Substitutions in a nanobody against an M48 family metallopeptidase

A proline at the start of a helix is the landmark of this site on the target, an M48 family metallopeptidase from Eubacteriales. Valines and leucines lie nearby, and another helix contributes glutamines, tyrosines and a lysine.

Target sequence: MTGTVAGCREKMYREQARLVCTKQAEYYSKMMGVTYGRIAIKNTRTRWGSCSSLGNLNFHWKLVLMPPAILDYVVIHELAHRKEMNHSSRFWAEVEKILPDYRERRKWLKEHGNEY

Starting nanobody: EVQLVESGGGLVQPGGSLRLSCAASRFLIIHYSLYWVRQAPGKGLEWVSEIDKYSGTTKYPDSVKGRFTISRDNAKNTLYLQMNSLRPEDTAVYYCAADSDLDGLSLRGLNAEYRGQGTLVTVSS

A model of the two together, with the target as the first chain:
């Protein structure tokens, strides 16, 4: 690896993202009573997170640069798909059980996510 | 490797001030609650200060309240402890510590996931 400053920083951030997202997923999955499969750290333009039908979780590495409450929201959001795959009222009810303030966190991400 | 490295310790007269720094490498302090703990000669570890990762709320035991101030700079990935009005009983090795603080098992930094090697503060005339 050539070790460019940008490349070295991204490698460190991806390692931290895996560490932090895994810890938060382990904690919140127990609280929510769900299981999940593998965790992958992504650098795609699609979404900040996703959950496959098999329960595999994907998180964008840039989440580790955001406030911890926002990272928590994305983790909980993807774990809630283990109970409701669609963004129905039942899905949001599952999120709200854990995060009564989820609307504020979602709003923050909508307003500030493009800054990352 | 994840490291926390303390600096700023030294010899100071009673009533003096010191500012301790704790530089983190290979992890981002923004996602951790942060602590200072200390160990006086022949004693166990003692909680000195903490700052919450979510609220930024700071807390101190009565023994240092009003004299010590914890702060952090997420951009520099560094934790600080400003110590004023130092007393001989503040003589100790000071450690910074970081913990995700999810299950309460950090014990105010005494059992934290990460802890540095310490920096010695000696308060003596």
């Amino acid at each position: 690896m050539t070790g460019t400053v940008a490349g070295c920083r991204e490698k460190m951030y991806r390692e931290q993202a895996r560490l932090v997202c895994t810890k938060q997923a382990e904690y919140y999955s127990k609280m929510m009573g769900v299981t999940y499969g593998r965790i992958a750290i992504k650098n795609t333009r699609t979404r900040w997170g996703s959950c496959s039908s098999l329960g595999n979780l994907n998180f964008h590495w840039k989440l580790v640069l955001m406030p911890p409450a926002i990272l928590d929201y994305v983790v909980i959001h993807e774990l809630a798909h283990r109970k409701e795959m669609n963004h129905s009222s039942r899905f949001w009810a599952e999120v709200e059980k854990i995060l009564p303030d989820y609307r504020e966190r979602r709003k923050w991400l909508k307003e500030h996510g493009n800054e990352y | 490797e994840v490291q926390l490295v303390e600096s700023g310790g030294g010899l100071v007269q009673p009533g003096g001030s010191l500012r301790l720094s704790c530089a983190a490498s290979r992890f981002l302090i923004i996602h951790y609650s942060l602590y200072w703990v200390r160990q006086a000669p022949g004693k166990g570890l003692e909680w000195v200060s903490e700052i919450d990762k979510y609220s930024g709320t700071t807390k101190y035991p009565d023994s240092v309240k009003g004299r010590f101030t914890i702060s952090r700079d997420n951009a520099k990935n560094t934790l600080y402890l400003q110590m004023n009005s130092l007393r001989p009983e503040d003589t100790a090795v000071y450690y910074c510590a970081a913990d995700s603080d999810l299950d309460g098992l950090s014990l105010r930094g005494l059992n934290a996931e990460y802890r540095g090697q310490g920096t010695l503060v000696t308060v003596s005339s």

All structures and binding changes here are computed predictions, not measurements. Numbering runs sequentially along each chain and follows no antibody scheme.

In the starting model, the binder's CDR1 loop lies across target Y13, Q16, V20, V64, L71 and the proline, P68. CDR2 meets target P68, A69 and D72, while CDR3 reaches target K23 and Y27. Each variant is built on and compared with the current lead, initially the starting nanobody.

With H31Y and Y54Q in place, predicted binding is weaker than for the current lead. Binder H31 normally nestles among target V20, V64, P68 and L71 and hydrogen bonds to the V64 backbone. Binder Y54 covers target P68, A69 and D72, hydrogen bonding to the aspartate. The variant cannot be placed reliably, so neither substitution can be singled out.

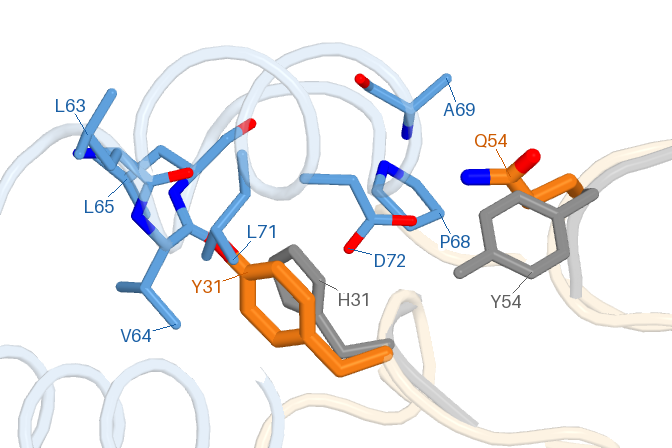
H31Y and Y54Q overlaid on the earlier pose near target V64, P68 and D72, with old side chains gray, new ones orange and target residues blue. Here and below, any dashes link polar atoms that lie close in one sampled model; only those that persist from model to model count as bonds in the text.

If the binder acquires L102P, the complex is expected to be about as stable as before. Proline rests against target Y27 as the CDR3 leucine does. Elsewhere, binder S100 gains a hydrogen bond to target K23, while binder R26 loses its backbone bond to target Q16. The lead is unchanged.

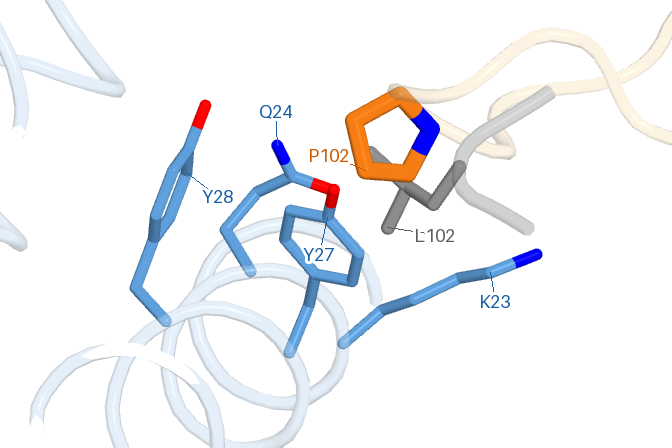
L102P beside target K23, Q24, Y27 and Y28.

Under S100D, modelled binding is worse. This CDR3 serine only grazes target K23. An aspartate might seem a natural partner for that lysine, but no dependable pose emerges, and the contacts do not explain the loss.

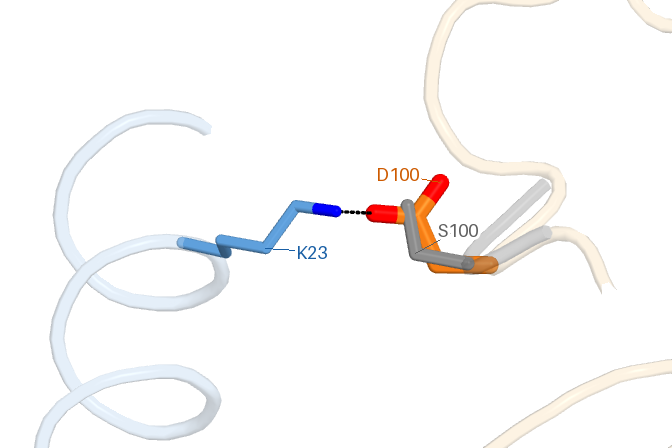
S100D beside target K23.

Given Y54M, the binder is predicted to bind less strongly. The new geometry is uncertain, but methionine offers neither a flat ring to lay against target P68 nor a hydroxyl to donate a hydrogen bond to target D72. Either loss could matter.

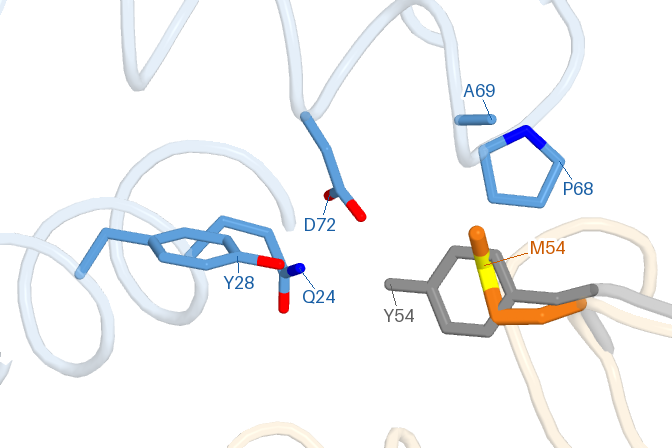
Y54M overlaid on the earlier pose, with target P68, A69 and D72.

For L102N, the computed interface is likely on a par with that of the current lead. Asparagine stays against target Y27, adds a backbone hydrogen bond to it and also bonds to target Q24, while binder F27 loses contact with target Q16. Position 102 apparently tolerates a polar residue, though the substitution is not kept.

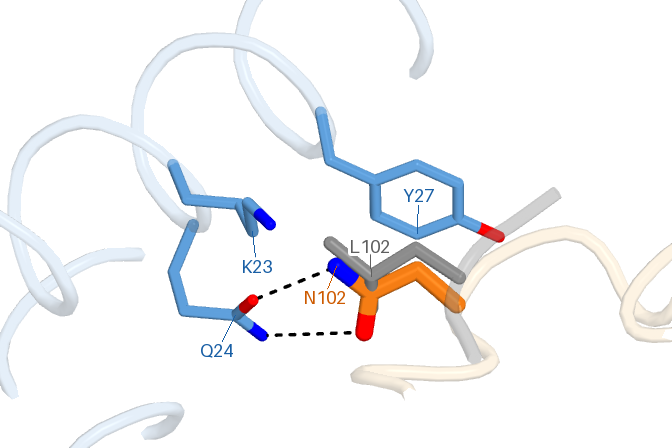
L102N with target K23, Q24 and Y27.

With H31V and E113D in place, binding is predicted to weaken. Valine cannot reproduce the histidine's hydrogen bond to the backbone of target V64, and aspartate shortens the CDR3 side chain that forms a salt bridge with target K23. Both are plausible costs, but there is no trustworthy structure to check them against.

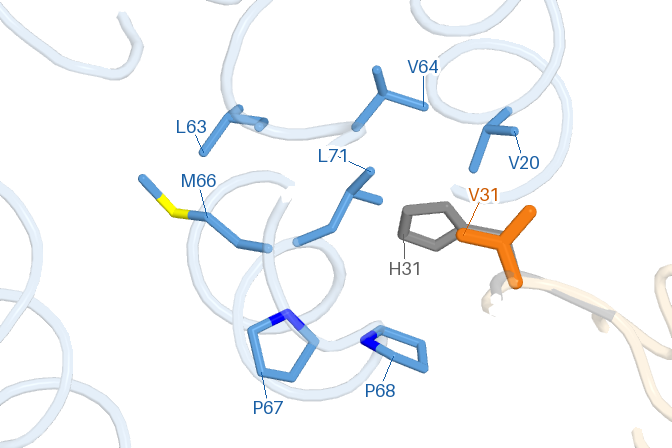
H31V overlaid on the earlier pose among target V20, V64, P68 and L71.

Should the binder acquire F27S and H31W, the modelled complex is less stable. Serine removes the CDR1 ring that leans on target Q16, and tryptophan puts a much larger ring where histidine fits between target V20, V64, P68 and L71. The pose is unresolved, and this pair alone cannot apportion the loss.

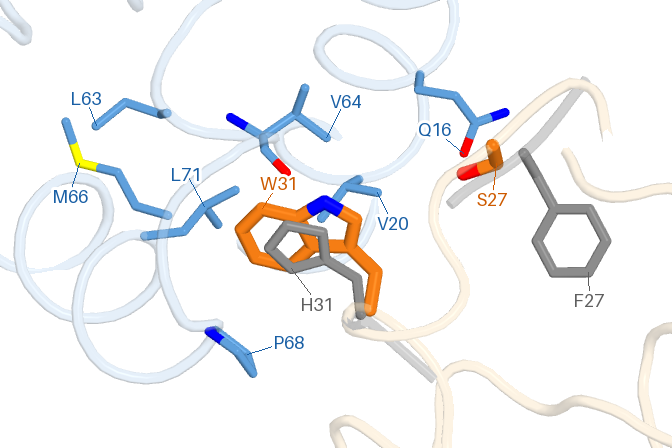
F27S and H31W overlaid on the earlier pose, with target Q16, V20, V64 and P68.

Under R26E, predicted binding is essentially unaffected. Binder R26 hydrogen bonds to target Q16 through its backbone, whereas the glutamate merely brushes target M12 and Q16. Tolerance of a charge reversal suggests that this side chain contributes little. The lead keeps its arginine.

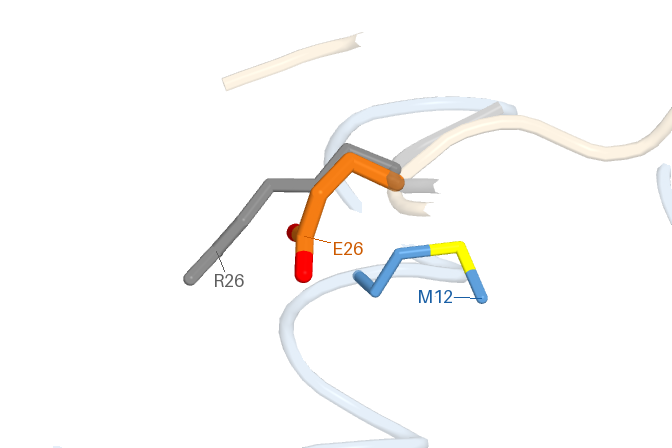
R26E near target M12.

Carrying Y54L, the binder is expected to hold the target less tightly. Leucine, like methionine, is hydrophobic and yields no settled pose. Hydrophobicity alone therefore seems insufficient beside target P68 and D72, where tyrosine supplies both packing and a hydrogen bond.

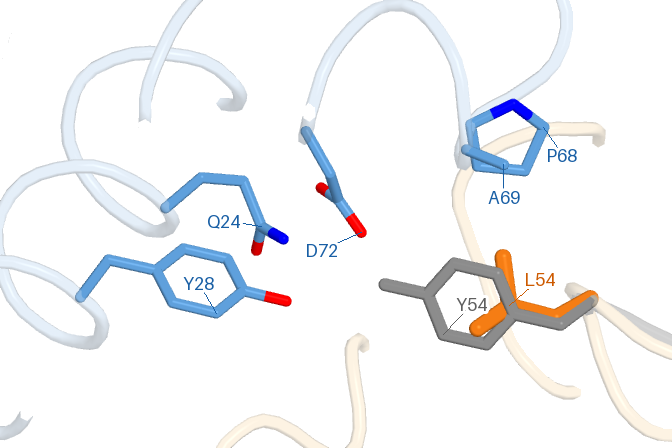
Y54L overlaid on the earlier pose beside target P68, A69 and D72.

For H31W alone, the predicted interface is likely worse than the current lead's. Tryptophan is thus unfavorable even with binder F27 intact. Its placement is uncertain, but it may be too bulky to sit among the target's hydrophobic residues while preserving the bond to the V64 backbone.

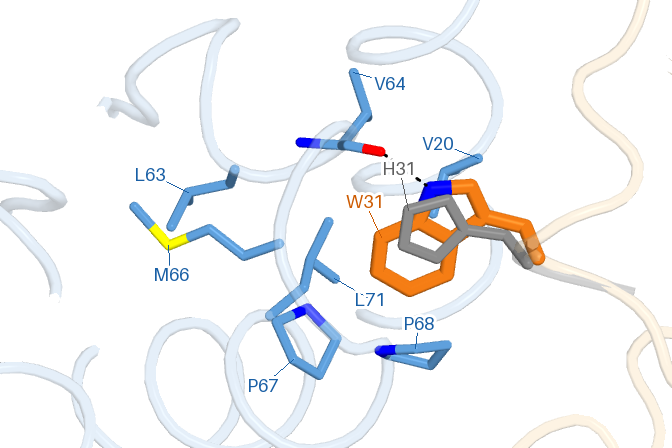
H31W among target V20, V64, P68 and L71.

With F27V in place, predicted binding is stronger than for the current lead. Valine makes only glancing contact with target Q16, and neighboring binder L28 now packs against that glutamine. Removing the ring may let CDR1 settle more comfortably. This variant becomes the current lead.

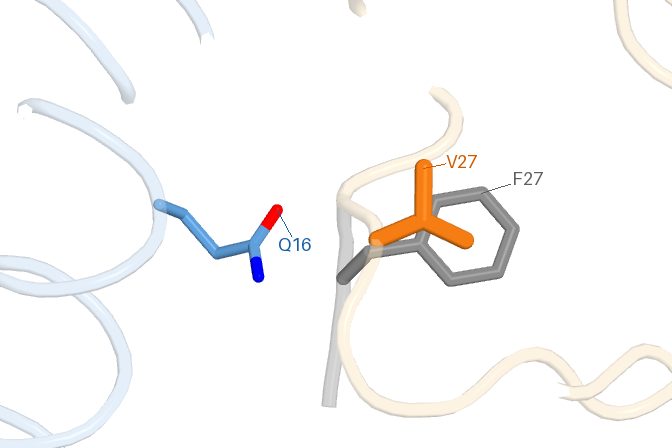
F27V beside target Q16.

If the binder takes on L28Q and Y54Q, the complex is predicted to be far less stable. Binder L28 lies against target Y13, Q16 and V64, with a backbone hydrogen bond to Q16. The glutamines replace both this hydrophobic contact and the ring over target P68, probably weakening two anchors at once, and no reliable pose remains.

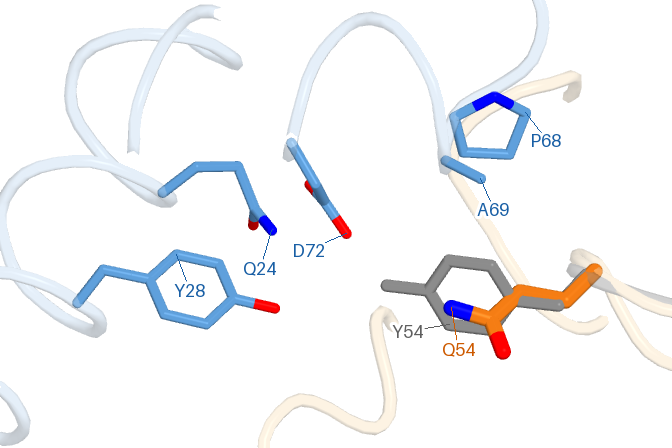
Y54Q overlaid on the earlier pose near target P68, A69 and D72.

Under L28W, computed binding is far worse. Tryptophan is hydrophobic too, but the space between target Y13, Q16 and V64 may fit a leucine and little more. Crowding is only an inference, since the variant has no convincing placement.

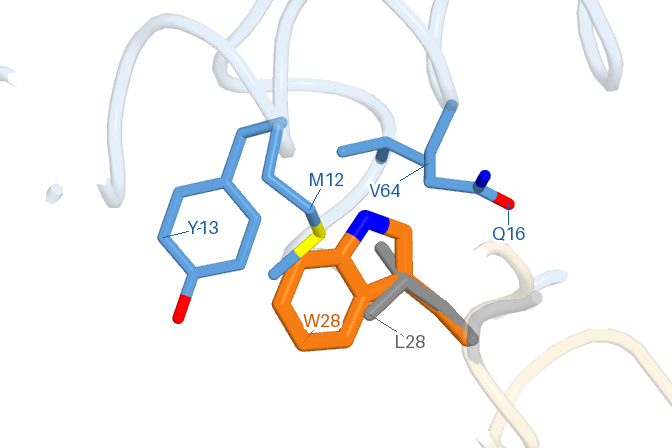
L28W overlaid on the earlier pose, with target M12, Y13, Q16 and V64.

Given L102T and D103N, the binder is predicted to bind more strongly. In the lead carrying F27V, binder L102 touches target K23, Q24 and Y27 and makes a backbone hydrogen bond to Y27. Threonine retains only the Y27 packing, and binder position 103 has no steady contact before or after. The contacts do not explain the gain or assign it to either substitution. Both are carried forward.

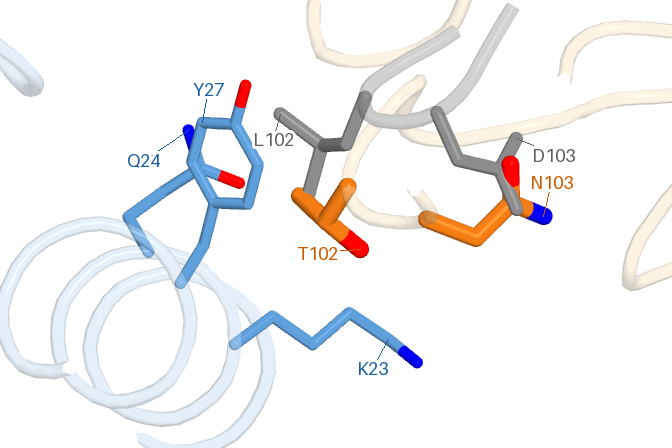
L102T and D103N near target K23, Q24 and Y27.

For K53D, the modelled interface is likely far worse than that of the current lead. This CDR2 lysine only skims target Q24 and P68, so its contacts hardly account for so large a drop, and the variant's pose is undetermined. One possibility is that lysine's length or charge supports the loop presenting binder Y54.

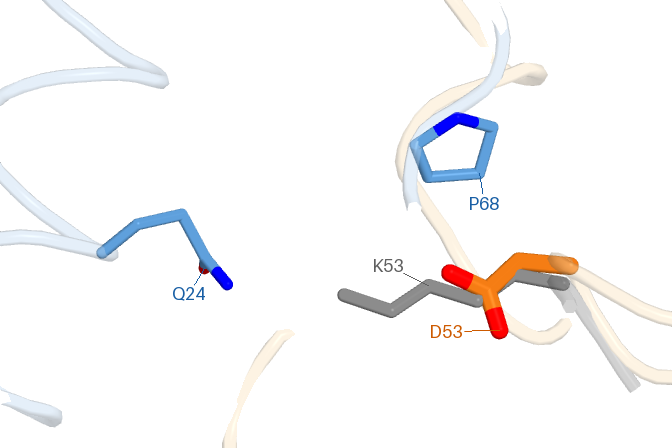
K53D overlaid on the earlier pose beside target Q24 and P68.

With K53N and N103D in place, predicted binding is far weaker. The variant gives up the lysine's light contact with the target, restores aspartate at a position with no steady partner, and cannot be placed with confidence. K53D makes the lost lysine a reasonable suspect, but the reversion may also contribute.

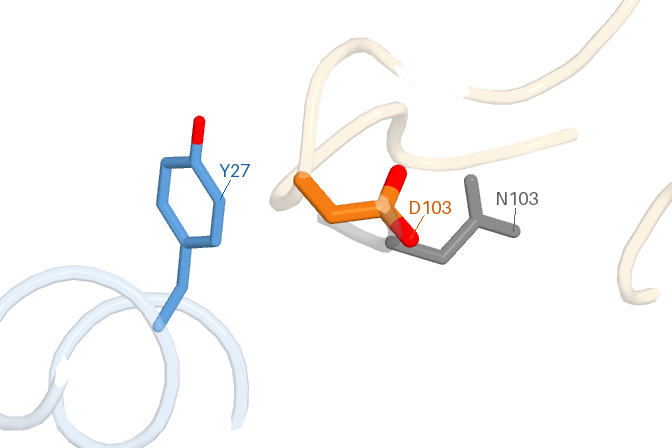
N103D overlaid on the earlier pose, with target Y27.

Once the binder acquires L105N, the complex is expected to be far more stable. Neither residue at this CDR3 position steadily touches the target, but binder T102 gains a hydrogen bond to target Q24. The effect is presumably indirect, with asparagine perhaps favoring a loop shape that presents the threonine better. This variant becomes the current lead.

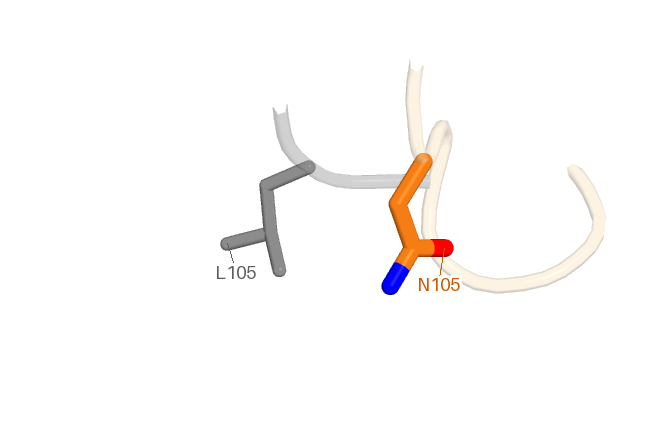
L105N with the old binder overlaid on the new pose and no target residue close enough to draw.

Under Y54V and E113I, modelled binding is far worse. Valine lacks the ring and hydroxyl that meet target P68 and D72, and isoleucine cannot form the salt bridge to target K23. No clear pose results, and the two effects cannot be separated.

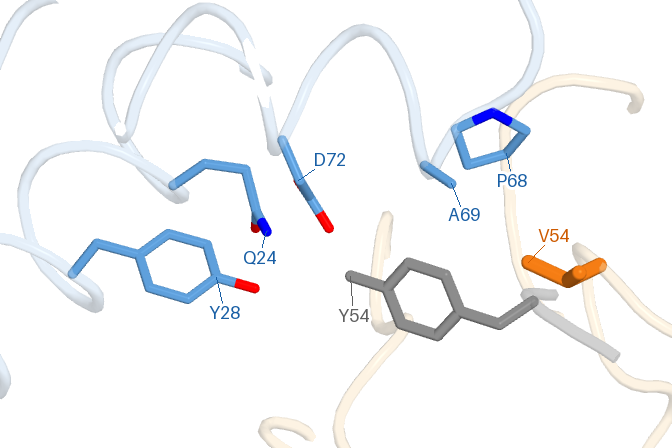
Y54V near target P68, A69 and D72.

The best design overall carries F27V, L102T, D103N and L105N. It is predicted to bind far better than the start, with moderate confidence in the modelled interface.

Final sequence: EVQLVESGGGLVQPGGSLRLSCAASRVLIIHYSLYWVRQAPGKGLEWVSEIDKYSGTTKYPDSVKGRFTISRDNAKNTLYLQMNSLRPEDTAVYYCAADSDTNGNSLRGLNAEYRGQGTLVTVSS

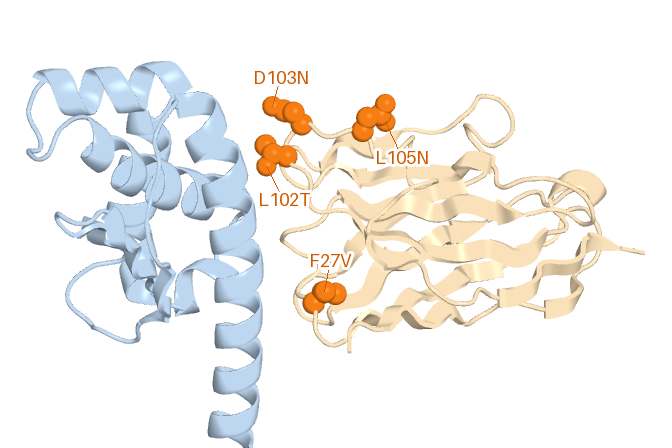
The whole final complex, with the target pale blue, the binder pale orange and side chains that differ from the start as orange spheres.

The predictions favor an interface carried by binder L28, H31 and Y54. Position 28 suits a medium-sized hydrophobic side chain against target Y13, Q16 and V64. Position 31 suits histidine, a compact ring that packs among target V20, V64, P68 and L71 while hydrogen bonding to the backbone. Position 54 suits tyrosine, which covers target P68 and bonds to D72. Binder K53 is also worth keeping despite its sparse contacts.

In CDR3, the favored design pairs binder D101 and E113 with target K23 through salt bridges, although neither acid is tested alone. Binder position 102 accepts several side chains, all of which lie against target Y27, and the final threonine also bonds to target Q24. The predictions further prefer valine to phenylalanine at binder 27 and asparagine to leucine at binder 105, probably for their effects on neighboring residues.

On the same predicted evidence, the things to avoid in the binder are tryptophan at 28 or 31, aliphatic replacements for Y54, and aspartate at 53 or 100.